# Substitutions in a minibinder against a YbaB/EbfC protein

The binder covered a surface made of a strand, the loops and short helix around it, and one face of a longer helix, where hydrocarbon side chains and glycines lay beside a few charged residues. This surface belonged to the target, a YbaB/EbfC DNA-binding family protein from Tomitella.

Target sequence: MADQGMTVESGDGMAAAVESAWTQVERLRGCAEQMRAAVGTGSSADGSVEAEVDGLGMPAALRLHEEVRALRGPELGARVVEAFAAASHDLARRHRAVQVELGLA

Starting minibinder, 91 residues: MKIKKEEAFAEGILIKGDRMLLAFRDSKDDLWALYFKNGELIAVAEIKLKKKNKDDPDKSIELTFDTEDVSDEDKEEIAEDVREFLKKELE

Modelled complex:
């Protein structure tokens, strides 16, 4: 009497639980891959410096507008920091968007 | 188009892991080195080319650091990277 429900239901329930866990692992892996592929972009407030960071937040590109030639080194340095900060902020926004799209946030 | 095509059109960029050196020539034709670690500006130095040091090209530059509190270790790293960058440009 009790054998029918426990044996079949337990075996099927365990297999379904394992498959569900594997599916969630694959979703998390896909999220991580999309986040790593994302690129954050930003500019200094005056637009003279543009920067990009990769999905790990590391510098990936730097573009200097001709106007930077009027700057001394310390001023250019401040603009570069400003641009990379903006790029990092943009990356964080894109990472959140990926998490939301995949139902993880 | 706000920027010329070249990413480091000023003079060049050297990236080594978490470090980045930007060489830049300003409107007065002065040459600068900007040094970053983990996206943070650590040092600013003016690069002065010593005139005609044909006997020892490695001593053809002098760095004048505009940034205070740069460690001696960082100063040596920066000088090494600047020499490497300029050696490529001189050849």

Nothing here was measured: both the structures and the changes in binding came from computation. Each variant was made from the running best and compared with it.

## F36G

We began with F36G, which removed a ring in the binder's fourth strand that rested on the target's Val80. The variant was predicted to bind far worse. It had no reliable placement on the target, perhaps because glycine left an empty space against the helix.

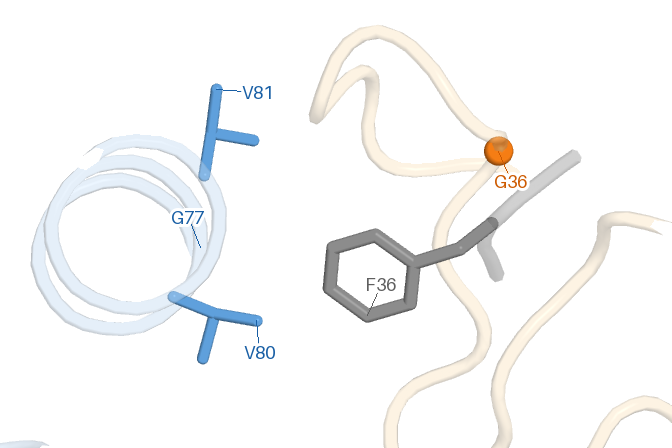
F36G beside target Gly77, Val80 and Val81, with the old side chain gray, the new one orange and the target's residues blue. In every panel, a dashed line is a polar contact in that particular model; the discussion ignores those that don't recur across predictions.

## L22Y

Binder Leu22, in the third strand, lay against the target's Leu62 and Leu64. Replacing it with tyrosine was predicted to be harmful, and the complex became uncertain. A large ring bearing a hydroxyl may have fitted poorly among these leucines.

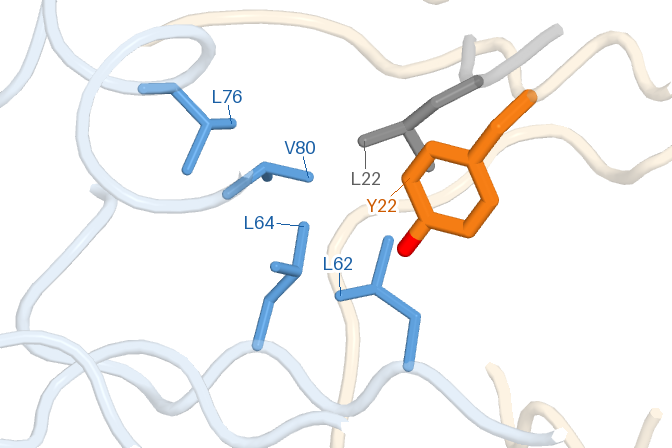
L22Y with target Leu62, Leu64, Leu76 and Val80.

## F24V

Further along that strand, F24V replaced a ring touching the target's Val68, Arg69 and Leu76. Predicted binding was worse, with no dependable pose. Valine was probably too short to span those residues.

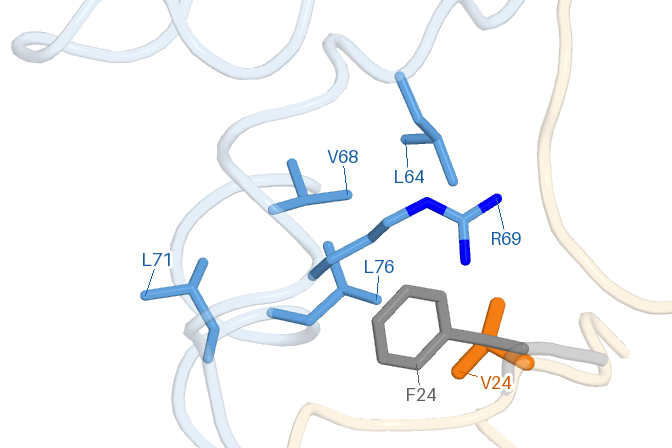
F24V among target Leu64, Val68, Arg69, Leu71 and Leu76.

## K4Y, D26G, K28R and L41A

These substitutions came together. In the binder, Lys4 had no consistent partner, Asp26 formed a salt bridge with target Arg72, Lys28 sat near that same positive charge, and Leu41 covered target Gly77. The set was predicted to be harmful and gave no clear binding arrangement. Losing the salt bridge or shortening the leucine could have mattered, but the effects could not be separated.

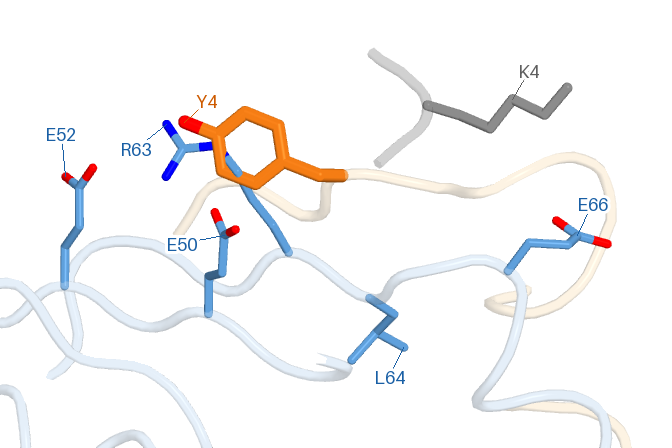
K4Y, laid onto the earlier design's pose, with target Glu50, Glu52, Arg63, Leu64 and Glu66.

## F24I

F24I returned to the binder ring lying on target Val68, Arg69 and Leu76. This variant was predicted to bind worse and could not be placed with confidence. Isoleucine offered more bulk than valine, but presumably still lacked the ring's broad face.

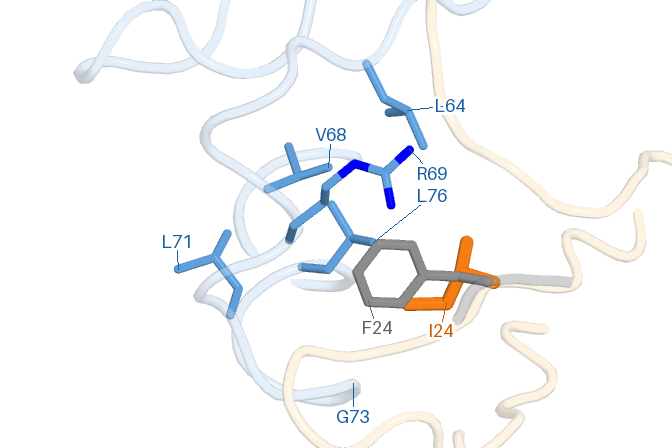
F24I among target Leu64, Val68, Arg69, Leu71, Gly73 and Leu76.

## F24L

Next, leucine took the place of binder Phe24 against the same target residues. The substitution was predicted to be very harmful, and the pose was again unresolved. With valine, isoleucine and leucine all falling short, hydrophobicity alone seemed insufficient. Why leucine fared worst was unclear.

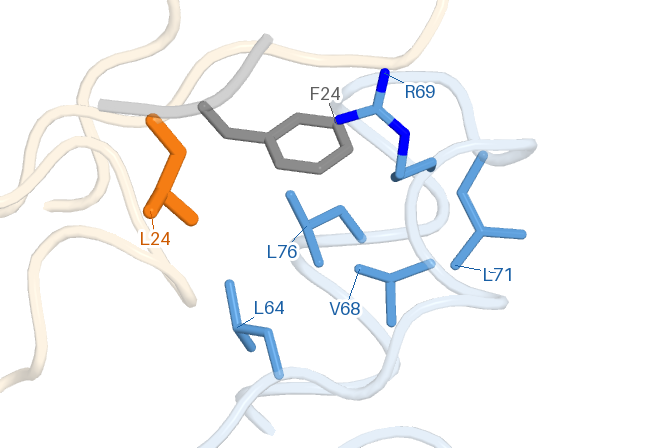
F24L among target Leu64, Val68, Arg69, Leu71 and Leu76.

## F36I

F36I put a branched side chain where the binder's ring met target Val80. The model predicted worse binding and offered no trustworthy complex. The loss was smaller than with glycine, suggesting that isoleucine replaced only part of what the ring supplied.

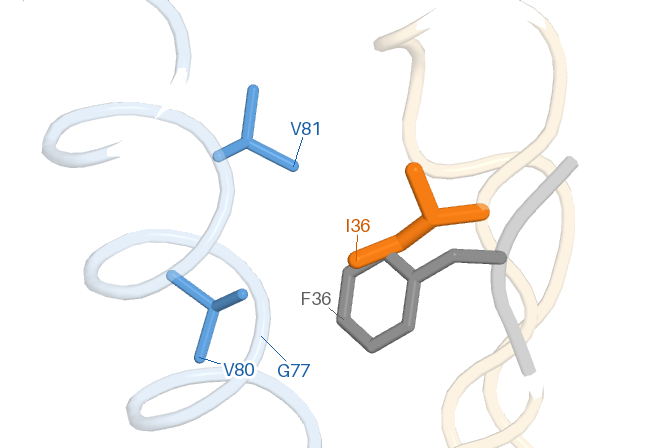
F36I beside target Gly77, Val80 and Val81.

## L34F

Leu34, in the binder's fourth strand, sat on target Gly73 and Leu76. Enlarging it to phenylalanine was predicted to be harmful, leaving the binder's position in doubt. Glycine lets a partner come close to a helix backbone, and a rigid ring may have obstructed that approach.

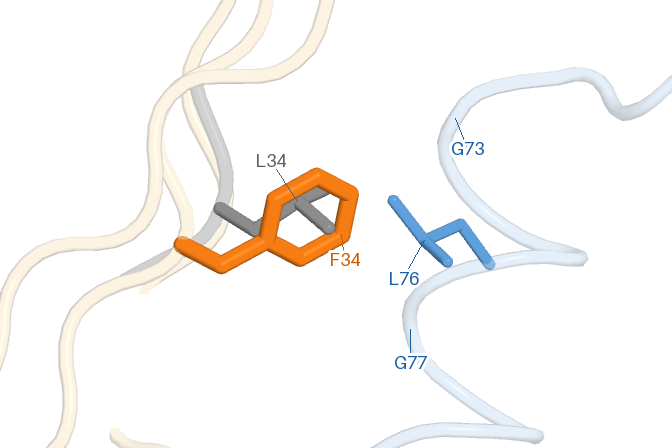
L34F facing target Gly73, Leu76 and Gly77.

## M20F

M20F changed a third-strand methionine that touched the target's Phe84. The variant was predicted to bind better and became the running best.

The new ring kept the contact with target Phe84 and also reached Pro59. Elsewhere, binder Ile3 picked up target Leu62, while binder Phe9 lost target Leu64. Aromatic rings pack well against both proline and other aromatics, which may explain the gain.

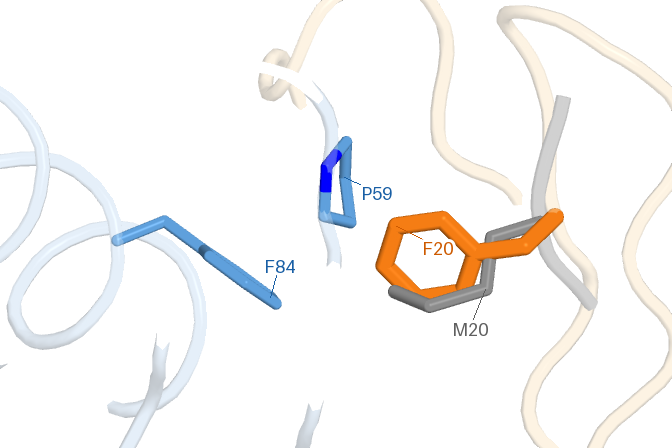
M20F with target Pro59 and Phe84.

## K4I

Lys4, in the binder's first strand, now only grazed target Leu62. Exchanging it for isoleucine was predicted to be harmless, with binding about the same, so the running best stayed unchanged.

Ile4 made backbone hydrogen bonds with target Leu62 and Leu64 and leaned on Arg63. Binder Glu7 also came against target Glu66. Repulsion between those acids might have offset the added strand pairing.

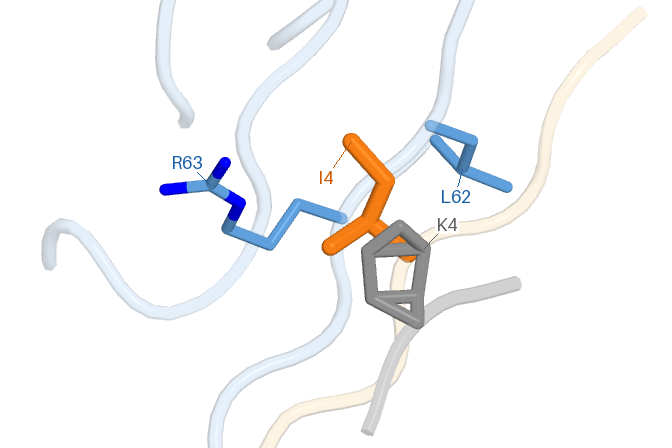
K4I beside target Leu62 and Arg63.

## S27E

S27E altered a binder loop residue that hydrogen-bonded to the backbone of target Arg69, partly through its own backbone. It was predicted to be helpful, and we carried it forward.

Glu27 retained the backbone pairing and lay against target Arg69 and Ala70. No salt bridge appeared for it, so its length may have mattered more than its charge. Binder Lys4 now paired with the backbone of target Leu62 and Leu64, showing that this pairing did not require isoleucine. Binder Phe9 regained target Leu64, although binder Phe20 lost target Pro59.

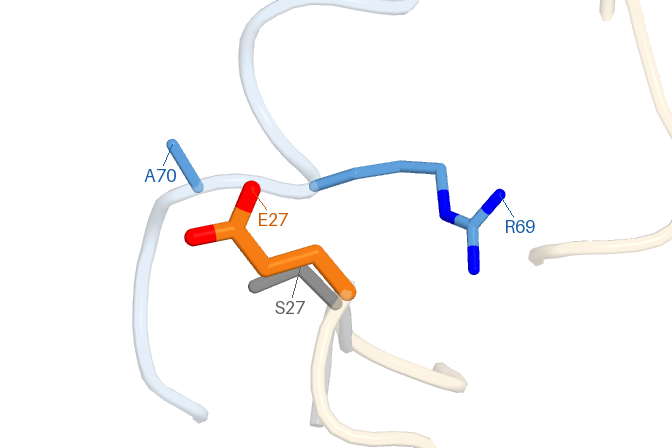
S27E with target Arg69 and Ala70.

## L22F

At this stage binder Leu22 rested on target Leu64. With phenylalanine in its place, the variant was predicted to bind far worse.

The ring touched both target Leu62 and Leu64, and nearby binder residues added contacts along the helix. However, binder Lys2 lost its backbone bond to target Ala60, and Lys4 lost those to Leu62 and Leu64. The ring may have wedged the paired strands apart. Together with the tyrosine result, this suggested a problem of size beyond any hydroxyl.

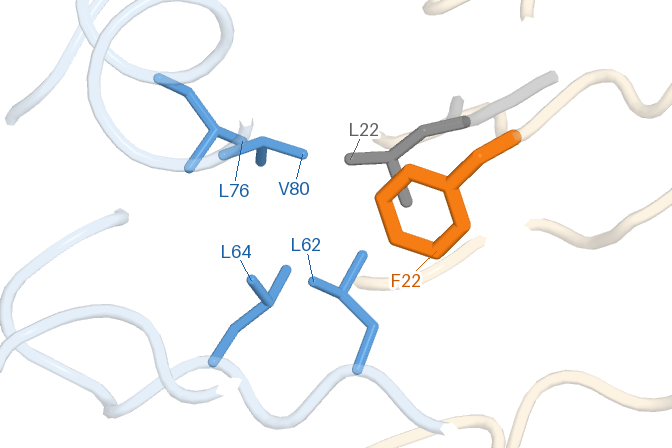
L22F with target Leu62, Leu64, Leu76 and Val80.

## F36L

F36L replaced the binder ring that by now covered target Val80 and Val81. It was predicted to be very harmful.

Leu36 only brushed target Val80 and Phe84. Binder Leu34 gained target Gly77, but binder Lys2 lost its backbone bonds to target Ala60 and Leu62, and binder Ile3 came off Leu62. As with glycine and isoleucine, a smaller residue apparently could not fill the ring's space.

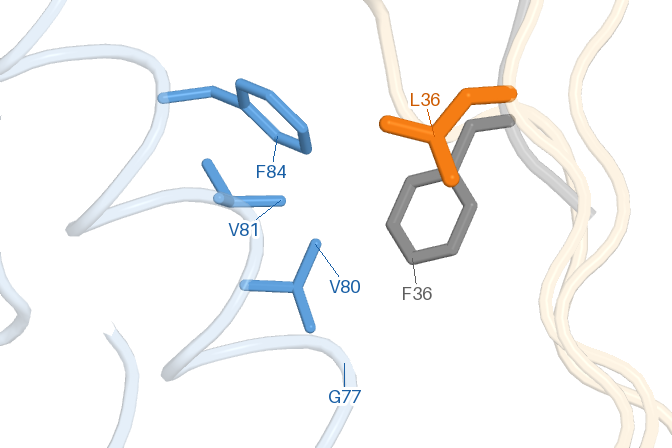
F36L beside target Gly77, Val80, Val81 and Phe84.

## K4I, R25V, D26N and G39M

Before these substitutions, binder Lys4 was paired with the backbone of target Leu62 and Leu64. Binder Arg25 skimmed target Arg69, Asp26 only lightly met target Arg69, Leu71 and Arg72, and Gly39, in a loop, had no regular partner. The combination was predicted to bind better, and all of it entered the running best.

Ile4 kept the pairing and added packing on target Arg63, while Val25 stayed marginal. Asn26 hydrogen-bonded to the backbone of target Leu71, and Met39 reached target Pro59 and Phe84. Binder Asp66 also gained a salt bridge with target Arg72. The new polar bonds and hydrophobic cover were plausible contributors, but no single substitution could be credited. K4I alone had made little difference in an earlier background.

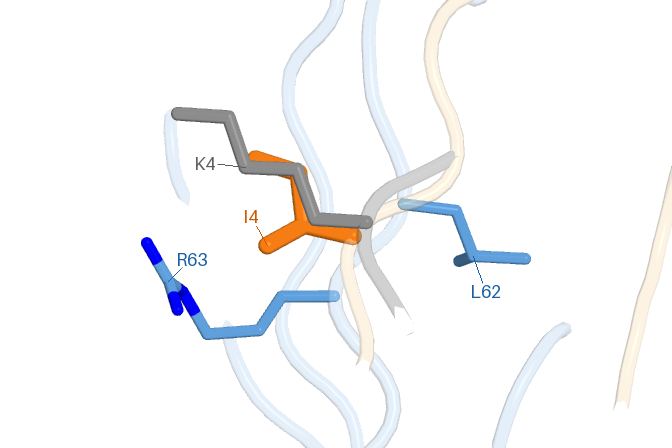
K4I, from the combined variant, beside target Leu62 and Arg63.

## L41Y

Leu41, in the binder's fifth strand, lay over target Gly77. Putting tyrosine there gave a variant predicted to bind much worse.

Tyr41 touched target Val81 as well as Gly77, but binder Phe9, Leu34 and Phe36 lost their contacts with target Leu64, Gly73 and Val81, respectively. The larger side chain probably displaced its neighbours from the target.

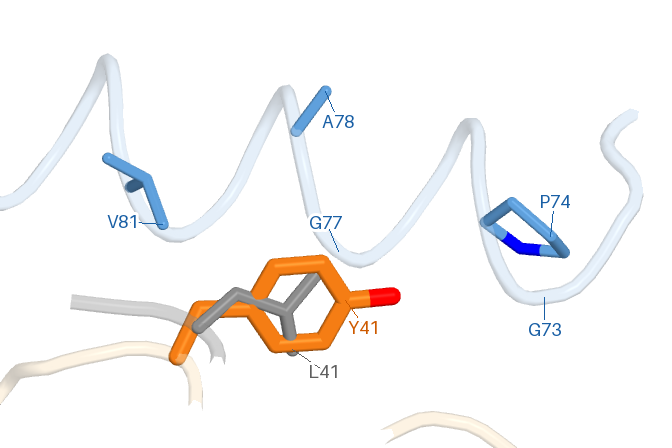
L41Y facing target Gly73, Pro74, Gly77, Ala78 and Val81.

## I4L, L22I, E27W and L41T

Here binder Ile4 had been paired with target Leu62 and Leu64 and packed against Arg63, while binder Leu22 lightly touched target Leu62, Leu76 and Val80. Binder Glu27 held target Arg69 and Ala70, and Leu41 covered target Gly77. Changing them together was predicted to be very harmful, and no credible pose emerged. A bulky tryptophan in the loop or a small polar threonine over the helix might have contributed, but neither was tested alone.

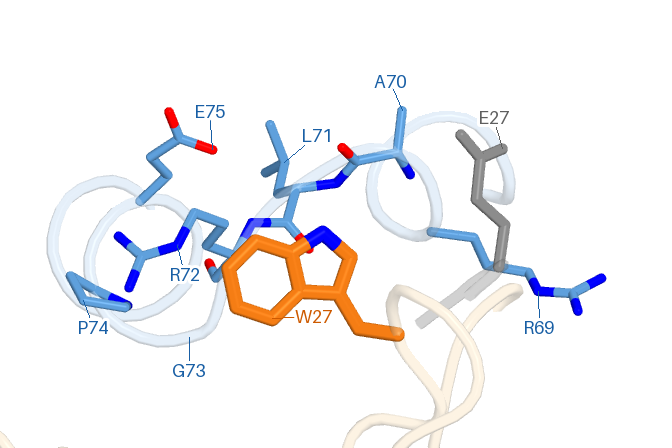
E27W, laid onto the earlier design's pose, with target residues Arg69 through Glu75.

## The resulting design

The overall best carried K4I, M20F, R25V, D26N, S27E and G39M. It was predicted to bind far better than the starting design, and its modelled interface was confident.

Final sequence: MKIIKEEAFAEGILIKGDRFLLAFVNEKDDLWALYFKNMELIAVAEIKLKKKNKDDPDKSIELTFDTEDVSDEDKEEIAEDVREFLKKELE

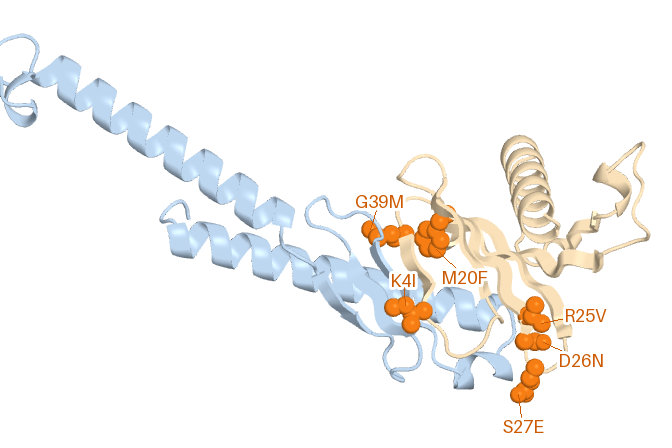
The whole final complex, with the target pale blue, the binder pale orange and the side chains that differ from the start as orange spheres.

## What the target wanted from a binder

The predictions favored phenylalanine at binder position 24, against target Val68, Arg69 and Leu76, and at position 36, against Val80 and Val81. Every smaller replacement was predicted to be harmful. They also favored phenylalanine at position 20 beside target Phe84, a patch that binder Met39 shared.

Binder positions 22, 34 and 41 did best as leucine. Rings were to be avoided there, whether beside the target's strand or over its helix glycines, even when they added contacts. Binder Trp32 and Val44 covered target Gly73 and Pro74, though neither was varied.

Around this hydrophobic centre, the favored design paired the backbone of binder positions 2 and 4 with target Ala60, Leu62 and Leu64. It placed glutamate at position 27 against target Arg69 and Ala70, with less certain support for Asn26 bonding to target Leu71 and Asp66 meeting target Arg72. Above all, the predictions favored side chains that filled the available space while leaving the strand pairing and neighbouring contacts intact.